The starting design is a 69-residue minibinder against a YD repeat-containing protein from Winogradskyella epiphytica. Its first strand pairs with the target's N-terminal strand, extending the sheet, while its helix lies across the sheet's face and meets aromatic, aliphatic and acidic side chains.

Target: MLDRYTATYDGNGNITQLIDEEYINGNWELYGKDVYSYDANNRIIKTEYQIWNGSAWISDGLITYTIDANGNKTLFDRNL

Starting design: MSKLTLYRDYDRDNDTEVKLLAVTFDGKAKIELPFPKYEFLPKNRRERKEVIREILQEAREELKELEAQ

This is the structural model for those sequences.
Amino acid sequence: MLDRYTATYDGNGNITQLIDEEYINGNWELYGKDVYSYDANNRIIKTEYQIWNGSAWISDGLITYTIDANGNKTLFDRNL
Amino acid sequence: MSKLTLYRDYDRDNDTEVKLLAVTFDGKAKIELPFPKYEFLPKNRRERKEVIREILQEAREELKELEAQ
């Protein structure tokens, strides 16, 4: 069984997007896309989950983090 | 601007076990990662992608070292 994951990077070396695909019947099929946001200290503060419906990327979830001065996640907000 | 792609070959009957892990950059570079550390990946897709982000960050750091030479 084969799958693949493609990362796109910003100028700070952070991954901004991860696309996952499955190899089905000789073709790479889109499955999901994760979109990541970072604060000024390159700490992740948001992940948006998307799924491929055959025509478009559809939002499948959102996680937002609040990170304190010690790097601890102090507030977790999930929107569907 | 750079894109890295991780390819995973896995066993259908043991869907957490990794048979192959390879990273490519537009067909130019291939970085093979140690299988013992990543012999198993999470079954949950979101958890699995968190681990894959770590792998791809490590692969990018190795690529930067190669380019600095």

All structures and effects on binding here are a prediction model's estimates, and none has been measured. Each round alters the parent sequence, meaning the best design so far. Residues belong to the binder unless marked as the target's.

## Round 1: L4I + R8I

Leu4 pairs its backbone with target Ala7 and rests on target Tyr9, while Arg8 forms a salt bridge with target Asp3. From what the model says, L4I + R8I likely diminishes binding, so the starting design stays.

Ile4 reproduces leucine's contacts. Ile8 keeps the strand pairing and touches target Tyr5, but the salt bridge is gone, which is the likelier cost.

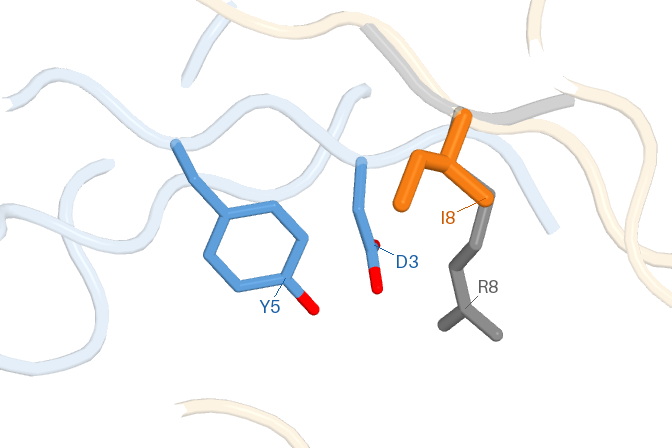
R8I beside target Asp3 and Tyr5, with the old side chain gray, the new one orange and target residues blue. Only one of the repeated predictions is pictured each time, with dashes for its possible hydrogen bonds; the description keeps to bonds found in a majority of the models.

## Round 2: R46W + I52A

In the helix, Arg46 lies against target Tyr49 and binds target Asp60 through both charge and backbone. Ile52 sits on target Tyr5. Predicted affinity for this variant goes down, and it is dropped.

Trp46 only grazes target Tyr49 and loses the Asp60 bonds. Ala52 still reaches target Tyr5, with less nonpolar surface. Either change could be responsible.

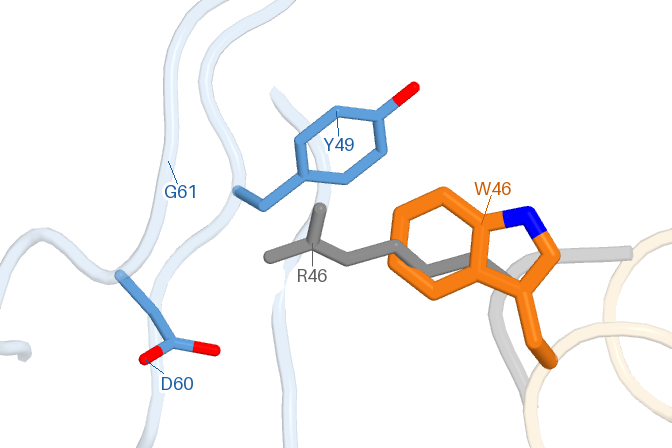
R46W with target Tyr49, Asp60 and Gly61.

## Round 3: L4I + F25E

Leu4 contacts target Ala7 and Tyr9, whereas Phe25, in a loop, has no lasting contact with the target. Where L4I + F25E is made, predicted affinity climbs, and this becomes the parent sequence.

Ile4 keeps the same partners, and Glu25 also stays off the target. Ser2 gains a backbone hydrogen bond to target Tyr9, and Lys3 meets target Thr8. Isoleucine's preference for strands may steady this end, but the two changes cannot be separated.

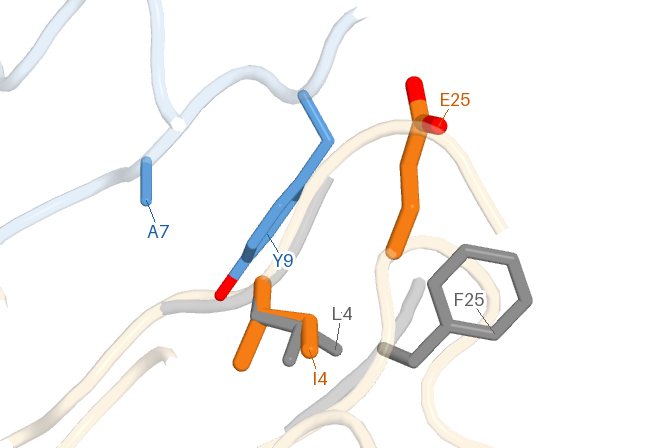
L4I + F25E, with target Ala7 and Tyr9.

## Round 4: S2K + R48M

Ser2 pairs its backbone with target Tyr9, and Arg48 hydrogen-bonds to target Tyr5. The pair gives essentially no change in predicted binding, and the parent sequence stands.

Lys2 keeps the backbone bond, which needs no particular side chain. Met48 merely brushes target Tyr5, suggesting that the arginine's hydrogen bond is dispensable.

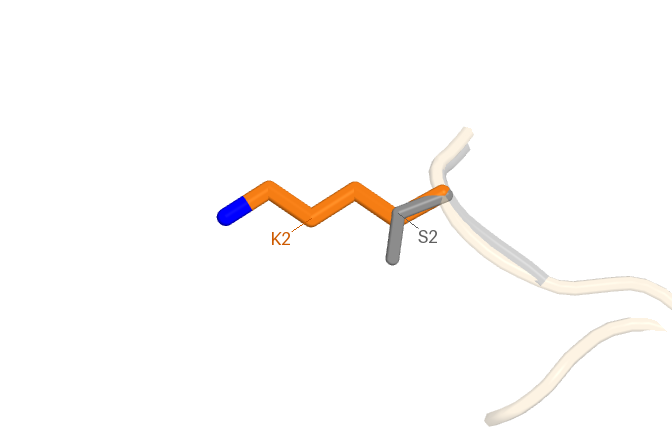
S2K, with no target residue near enough to show.

## Round 5: L6H + R60I

Leu6 pairs its backbone with target Tyr5, and Arg60 leans on target Tyr9. Predicted binding moves sharply downward, so neither change is kept.

His6 adds contact with target Tyr5, and Ile60 spreads onto target Gly13 and Ile15. However, Lys3, Thr5 and Tyr7 each lose an interaction. A polar ring at position 6 may unsettle the strand.

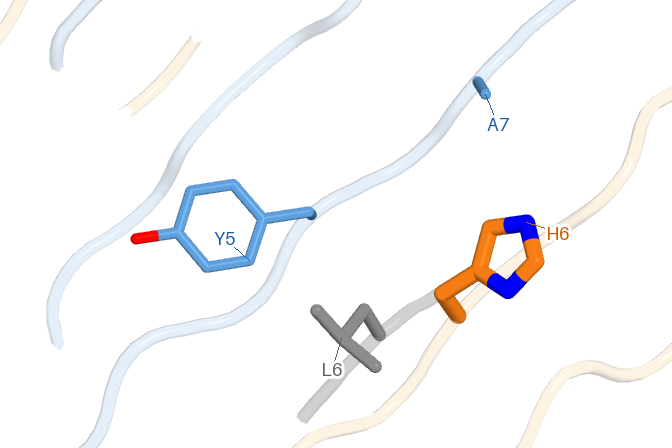
L6H with target Tyr5 and Ala7.

## Round 6: Y7Q + R53Y

Tyr7 lies against target Arg4 and Trp28, and Arg53 against target Ile15 and Tyr36. Computed against the parent sequence, the outcome is strongly negative for binding, and the variant is discarded.

Tyr53 keeps arginine's partners and hydrogen-bonds to target Tyr38. Gln7 loses target Trp28 and scarcely reaches Arg4, while the backbone pairing at binder positions 8 and 10 breaks. The aromatic ring may help hold the strand in place.

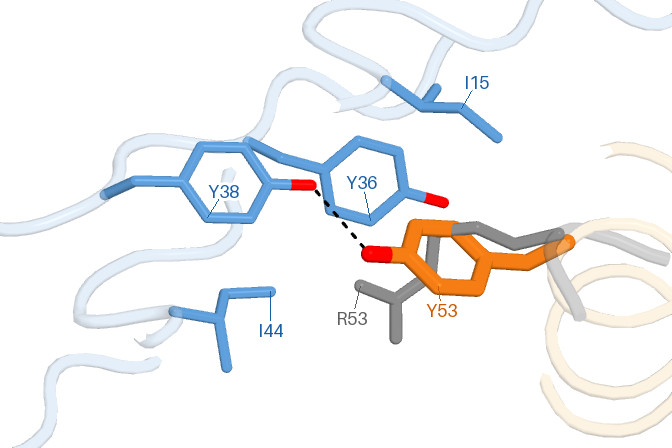
R53Y with target Ile15, Tyr36, Tyr38 and Ile44.

## Round 7: Y7V + I52W

Tyr7 contacts target Arg4 and Trp28, while Ile52 in this parent sequence touches target Tyr5 and Leu18. The model suggests that Y7V + I52W greatly diminishes binding, so the parent sequence remains.

Val7 hardly reaches the target, Trp52 touches only target Tyr5, and Arg8 loses its salt bridge. Another large drop without Tyr7 points to its ring, though tryptophan's bulk could contribute.

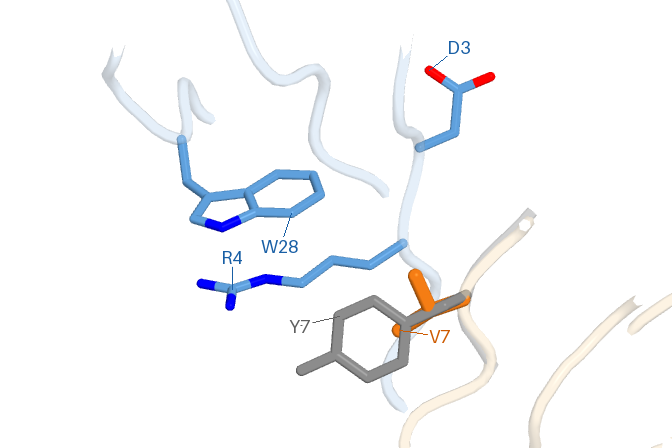
Y7V with target Asp3, Arg4 and Trp28.

## Round 8: I4V + L6F

Ile4 contacts target Ala7 and Tyr9, and Leu6 pairs with target Tyr5. Predicted affinity falls, and both changes are left behind.

Val4 and Phe6 keep those contacts, but Thr5 loses its hydrogen bond to target Thr6, and Arg45 its salt bridge to target Asp20. Altered packing between binder strand and helix is a possible cause.

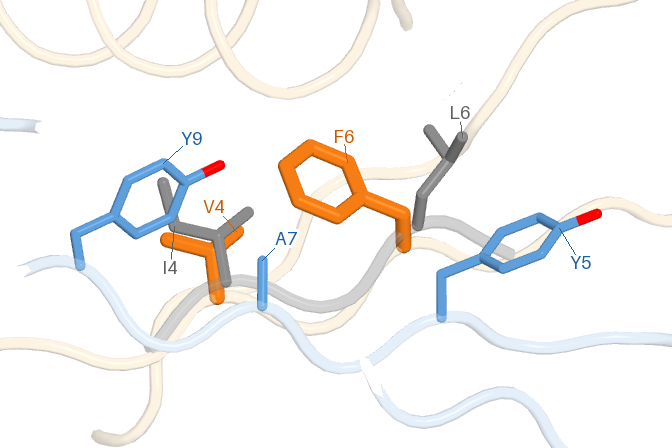
I4V + L6F with target Tyr5, Ala7 and Tyr9.

## Round 9: L6A + Y10F

Leu6 pairs with target Tyr5, while Tyr10 both pairs with and rests on target Met1. With these changes, modelled affinity slips a long way, and the parent sequence is retained.

Ala6 keeps its backbone bond. Phe10 touches target Met1 and Leu2 but loses the pairing, and Arg8's salt bridge disappears. Leucine's size may be needed to support the strand, although Y10F could share the blame.

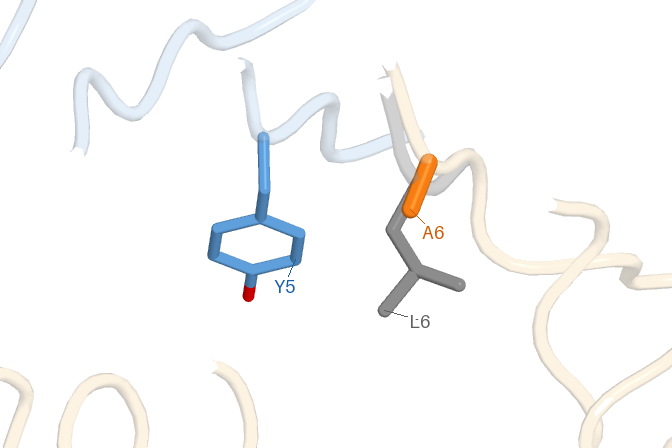
L6A with target Tyr5.

## Round 10: R8E + R12Q

Arg8 forms its salt bridge with target Asp3, and the loop residue Arg12 just grazes target Met1. The result is a worse predicted binder, which is set aside.

Glu8 hydrogen-bonds to target Tyr5 but puts a negative charge beside target Asp3. Gln12 has no stable contact, and Tyr10's backbone bond is lost. Repulsion plausibly loosens this end of the strand.

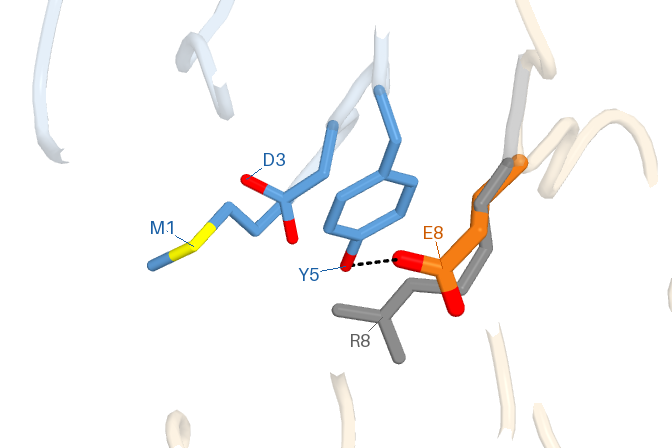
R8E with target Met1, Asp3 and Tyr5.

## Round 11: R8E + R60M

Arg8 again starts opposite target Asp3, with Arg60 on target Tyr9. The predicted direction for binding is steeply downward, and nothing carries forward.

Glu8 repeats the like-charge approach, and Tyr10 again comes unpaired. Met60 keeps target Tyr9 and adds Gly13. The drop exceeds that in round 10, so losing Arg60 may cost something too, though its contacts do not show why.

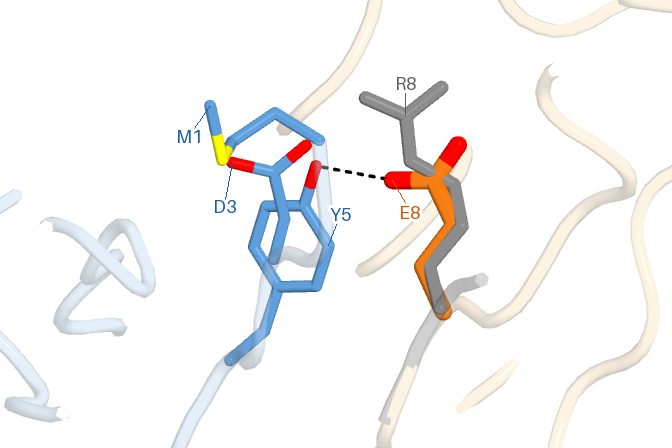
R8E among target Met1, Asp3 and Tyr5.

## Round 12: L6F + R45T

Leu6 pairs with target Tyr5. Arg45 forms salt bridges with target Asp20 and Glu22 and touches target Tyr31. The computed comparison is negative for binding, leaving the parent sequence in place.

Phe6 keeps the pairing, but Thr45 loses touch with the target, and Arg46's salt bridge also goes. Weaker charge attraction is a plausible cause, though L6F also appeared in the weaker variant of round 8.

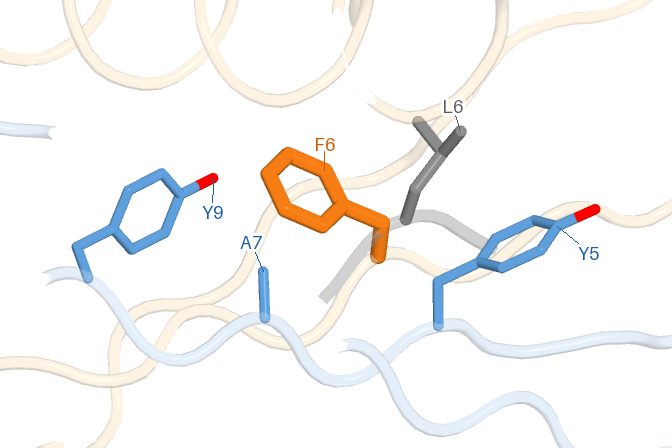
L6F with target Tyr5, Ala7 and Tyr9.

## Round 13: K3R + R48M

Lys3 lies over target Thr6 and Thr8, and Arg48 hydrogen-bonds to target Tyr5. According to the model, these changes likely have little effect on binding, and they are not adopted.

Arg3 retains the charge and the contact with target Thr8, while Met48 settles against target Tyr5. As in round 4, position 48 seems to manage without a hydrogen bond.

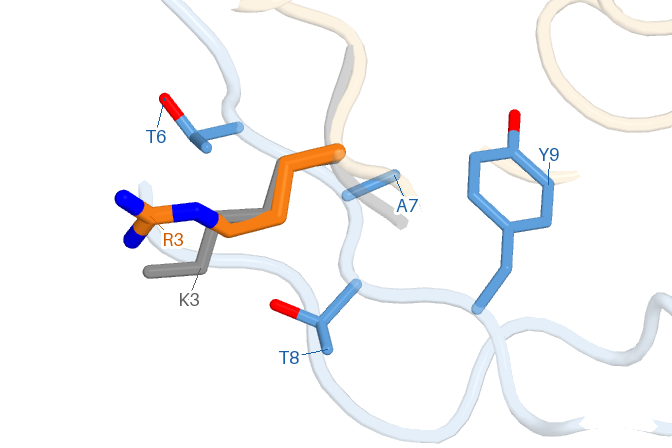
K3R with target Thr6, Ala7, Thr8 and Tyr9.

## Round 14: S2T + R8F

Ser2 pairs with target Tyr9, and Arg8 complements the charge of target Asp3. Predicted affinity goes down, so the parent sequence continues.

Both backbone pairings survive, and Phe8 touches target Tyr5. As with isoleucine and glutamate here, that contact apparently cannot replace the salt bridge.

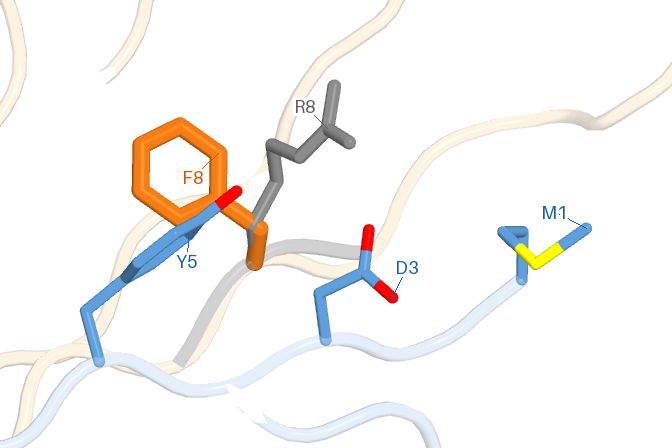
R8F with target Met1, Asp3 and Tyr5.

## Round 15: Y10I + R53I

Tyr10 pairs with and rests on target Met1, while Arg53 covers target Ile15 and Tyr36. Expected affinity is roughly preserved, and the parent sequence is unchanged.

Both isoleucines keep their predecessors' contacts, and Gln57 gains a hydrogen bond to target Tyr9. Nonpolar contact seems sufficient at both sites, although opposing effects could be cancelling.

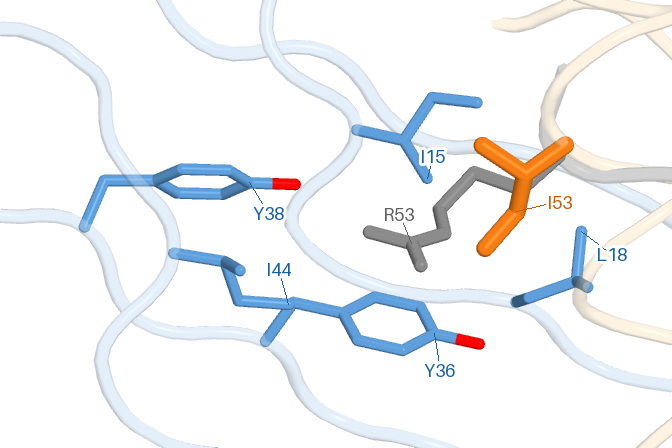
R53I with target Ile15, Leu18, Tyr36, Tyr38 and Ile44.

## Round 16: Y10V + K49L

Tyr10 sits at target Met1. Lys49 lies on target Tyr5 and Leu18 and forms salt bridges with target Asp20 and Asp34. Predicted binding shows no real change, so the variant is not taken up.

Val10 keeps tyrosine's contacts. Leu49 retains most of the packing but no salt bridges, while Arg45 trades target Glu22 for Asp34, perhaps compensating.

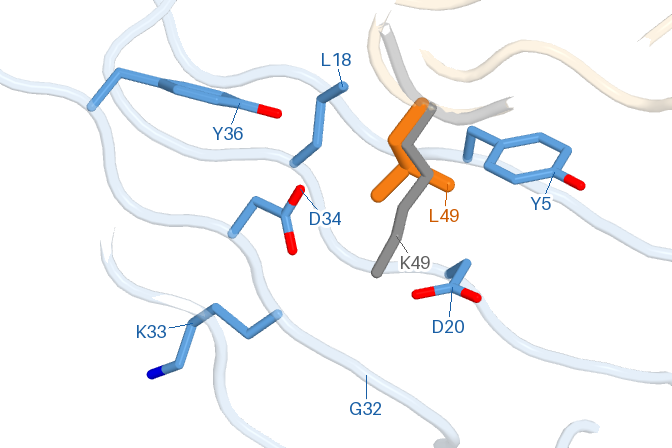
K49L with target Tyr5, Leu18, Asp20, Asp34 and Tyr36.

## Round 17: S2T + R53I

Ser2 pairs with target Tyr9, and Arg53 lies on target Ile15 and Tyr36. Predicted binding moves upward, and both changes join the parent sequence.

Thr2 and Ile53 keep the old contacts, Leu56 gains target Ile15, and Gln57 hydrogen-bonds to target Tyr9. Isoleucine probably suits this hydrophobic patch, and threonine may favor the extended backbone. Neither change was tested alone, and R53I was neutral alongside Y10I, so the credit stays with the pair.

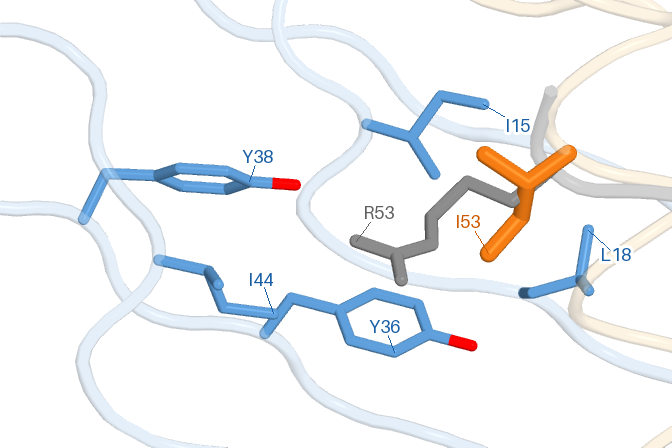
R53I against target Ile15, Leu18, Tyr36, Tyr38 and Ile44.

## What the target wants

The best design carries S2T + L4I + F25E + R53I. It is predicted to bind far better than the start, with a confidently modelled interface.

Final design: MTKITLYRDYDRDNDTEVKLLAVTEDGKAKIELPFPKYEFLPKNRRERKEVIIEILQEAREELKELEAQ

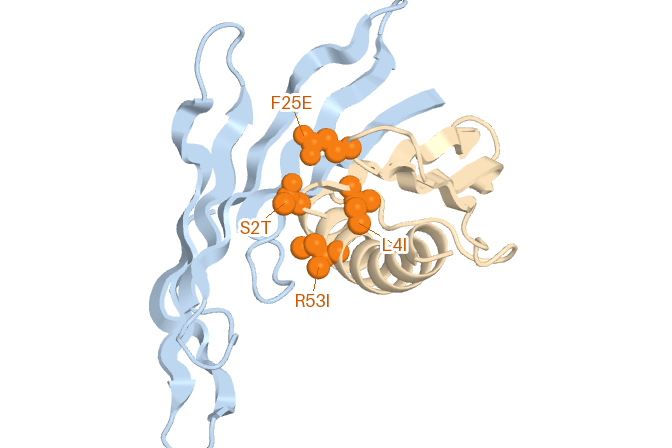
The final complex, with the target pale blue, the binder pale orange and the changed side chains as orange spheres.

Since every round makes paired changes, preferences at single positions are inferences. The predictions favor unbroken backbone pairing from binder positions 2, 4, 6, 8 and 10 to the target's first strand. Along it, they favor threonine at 2, isoleucine at 4, leucine at 6, an aromatic ring at 7 against target Arg4 and Trp28, and a positive charge at 8 opposite target Asp3. Position 10 tolerates isoleucine or valine.

On the helix, they favor arginines at 45 and 46 for target Asp20, Glu22 and Asp60, medium-sized hydrophobic residues at 52 and 53 for target Tyr5, Ile15 and Tyr36, and keeping Arg60 over target Tyr9. Positions 48 and 49 appear to accept methionine and leucine, respectively. The predictions argue against smaller or ring-bearing replacements for Leu6, removing Tyr7's ring, and an acidic or hydrophobic residue at 8, even when the replacement adds contacts.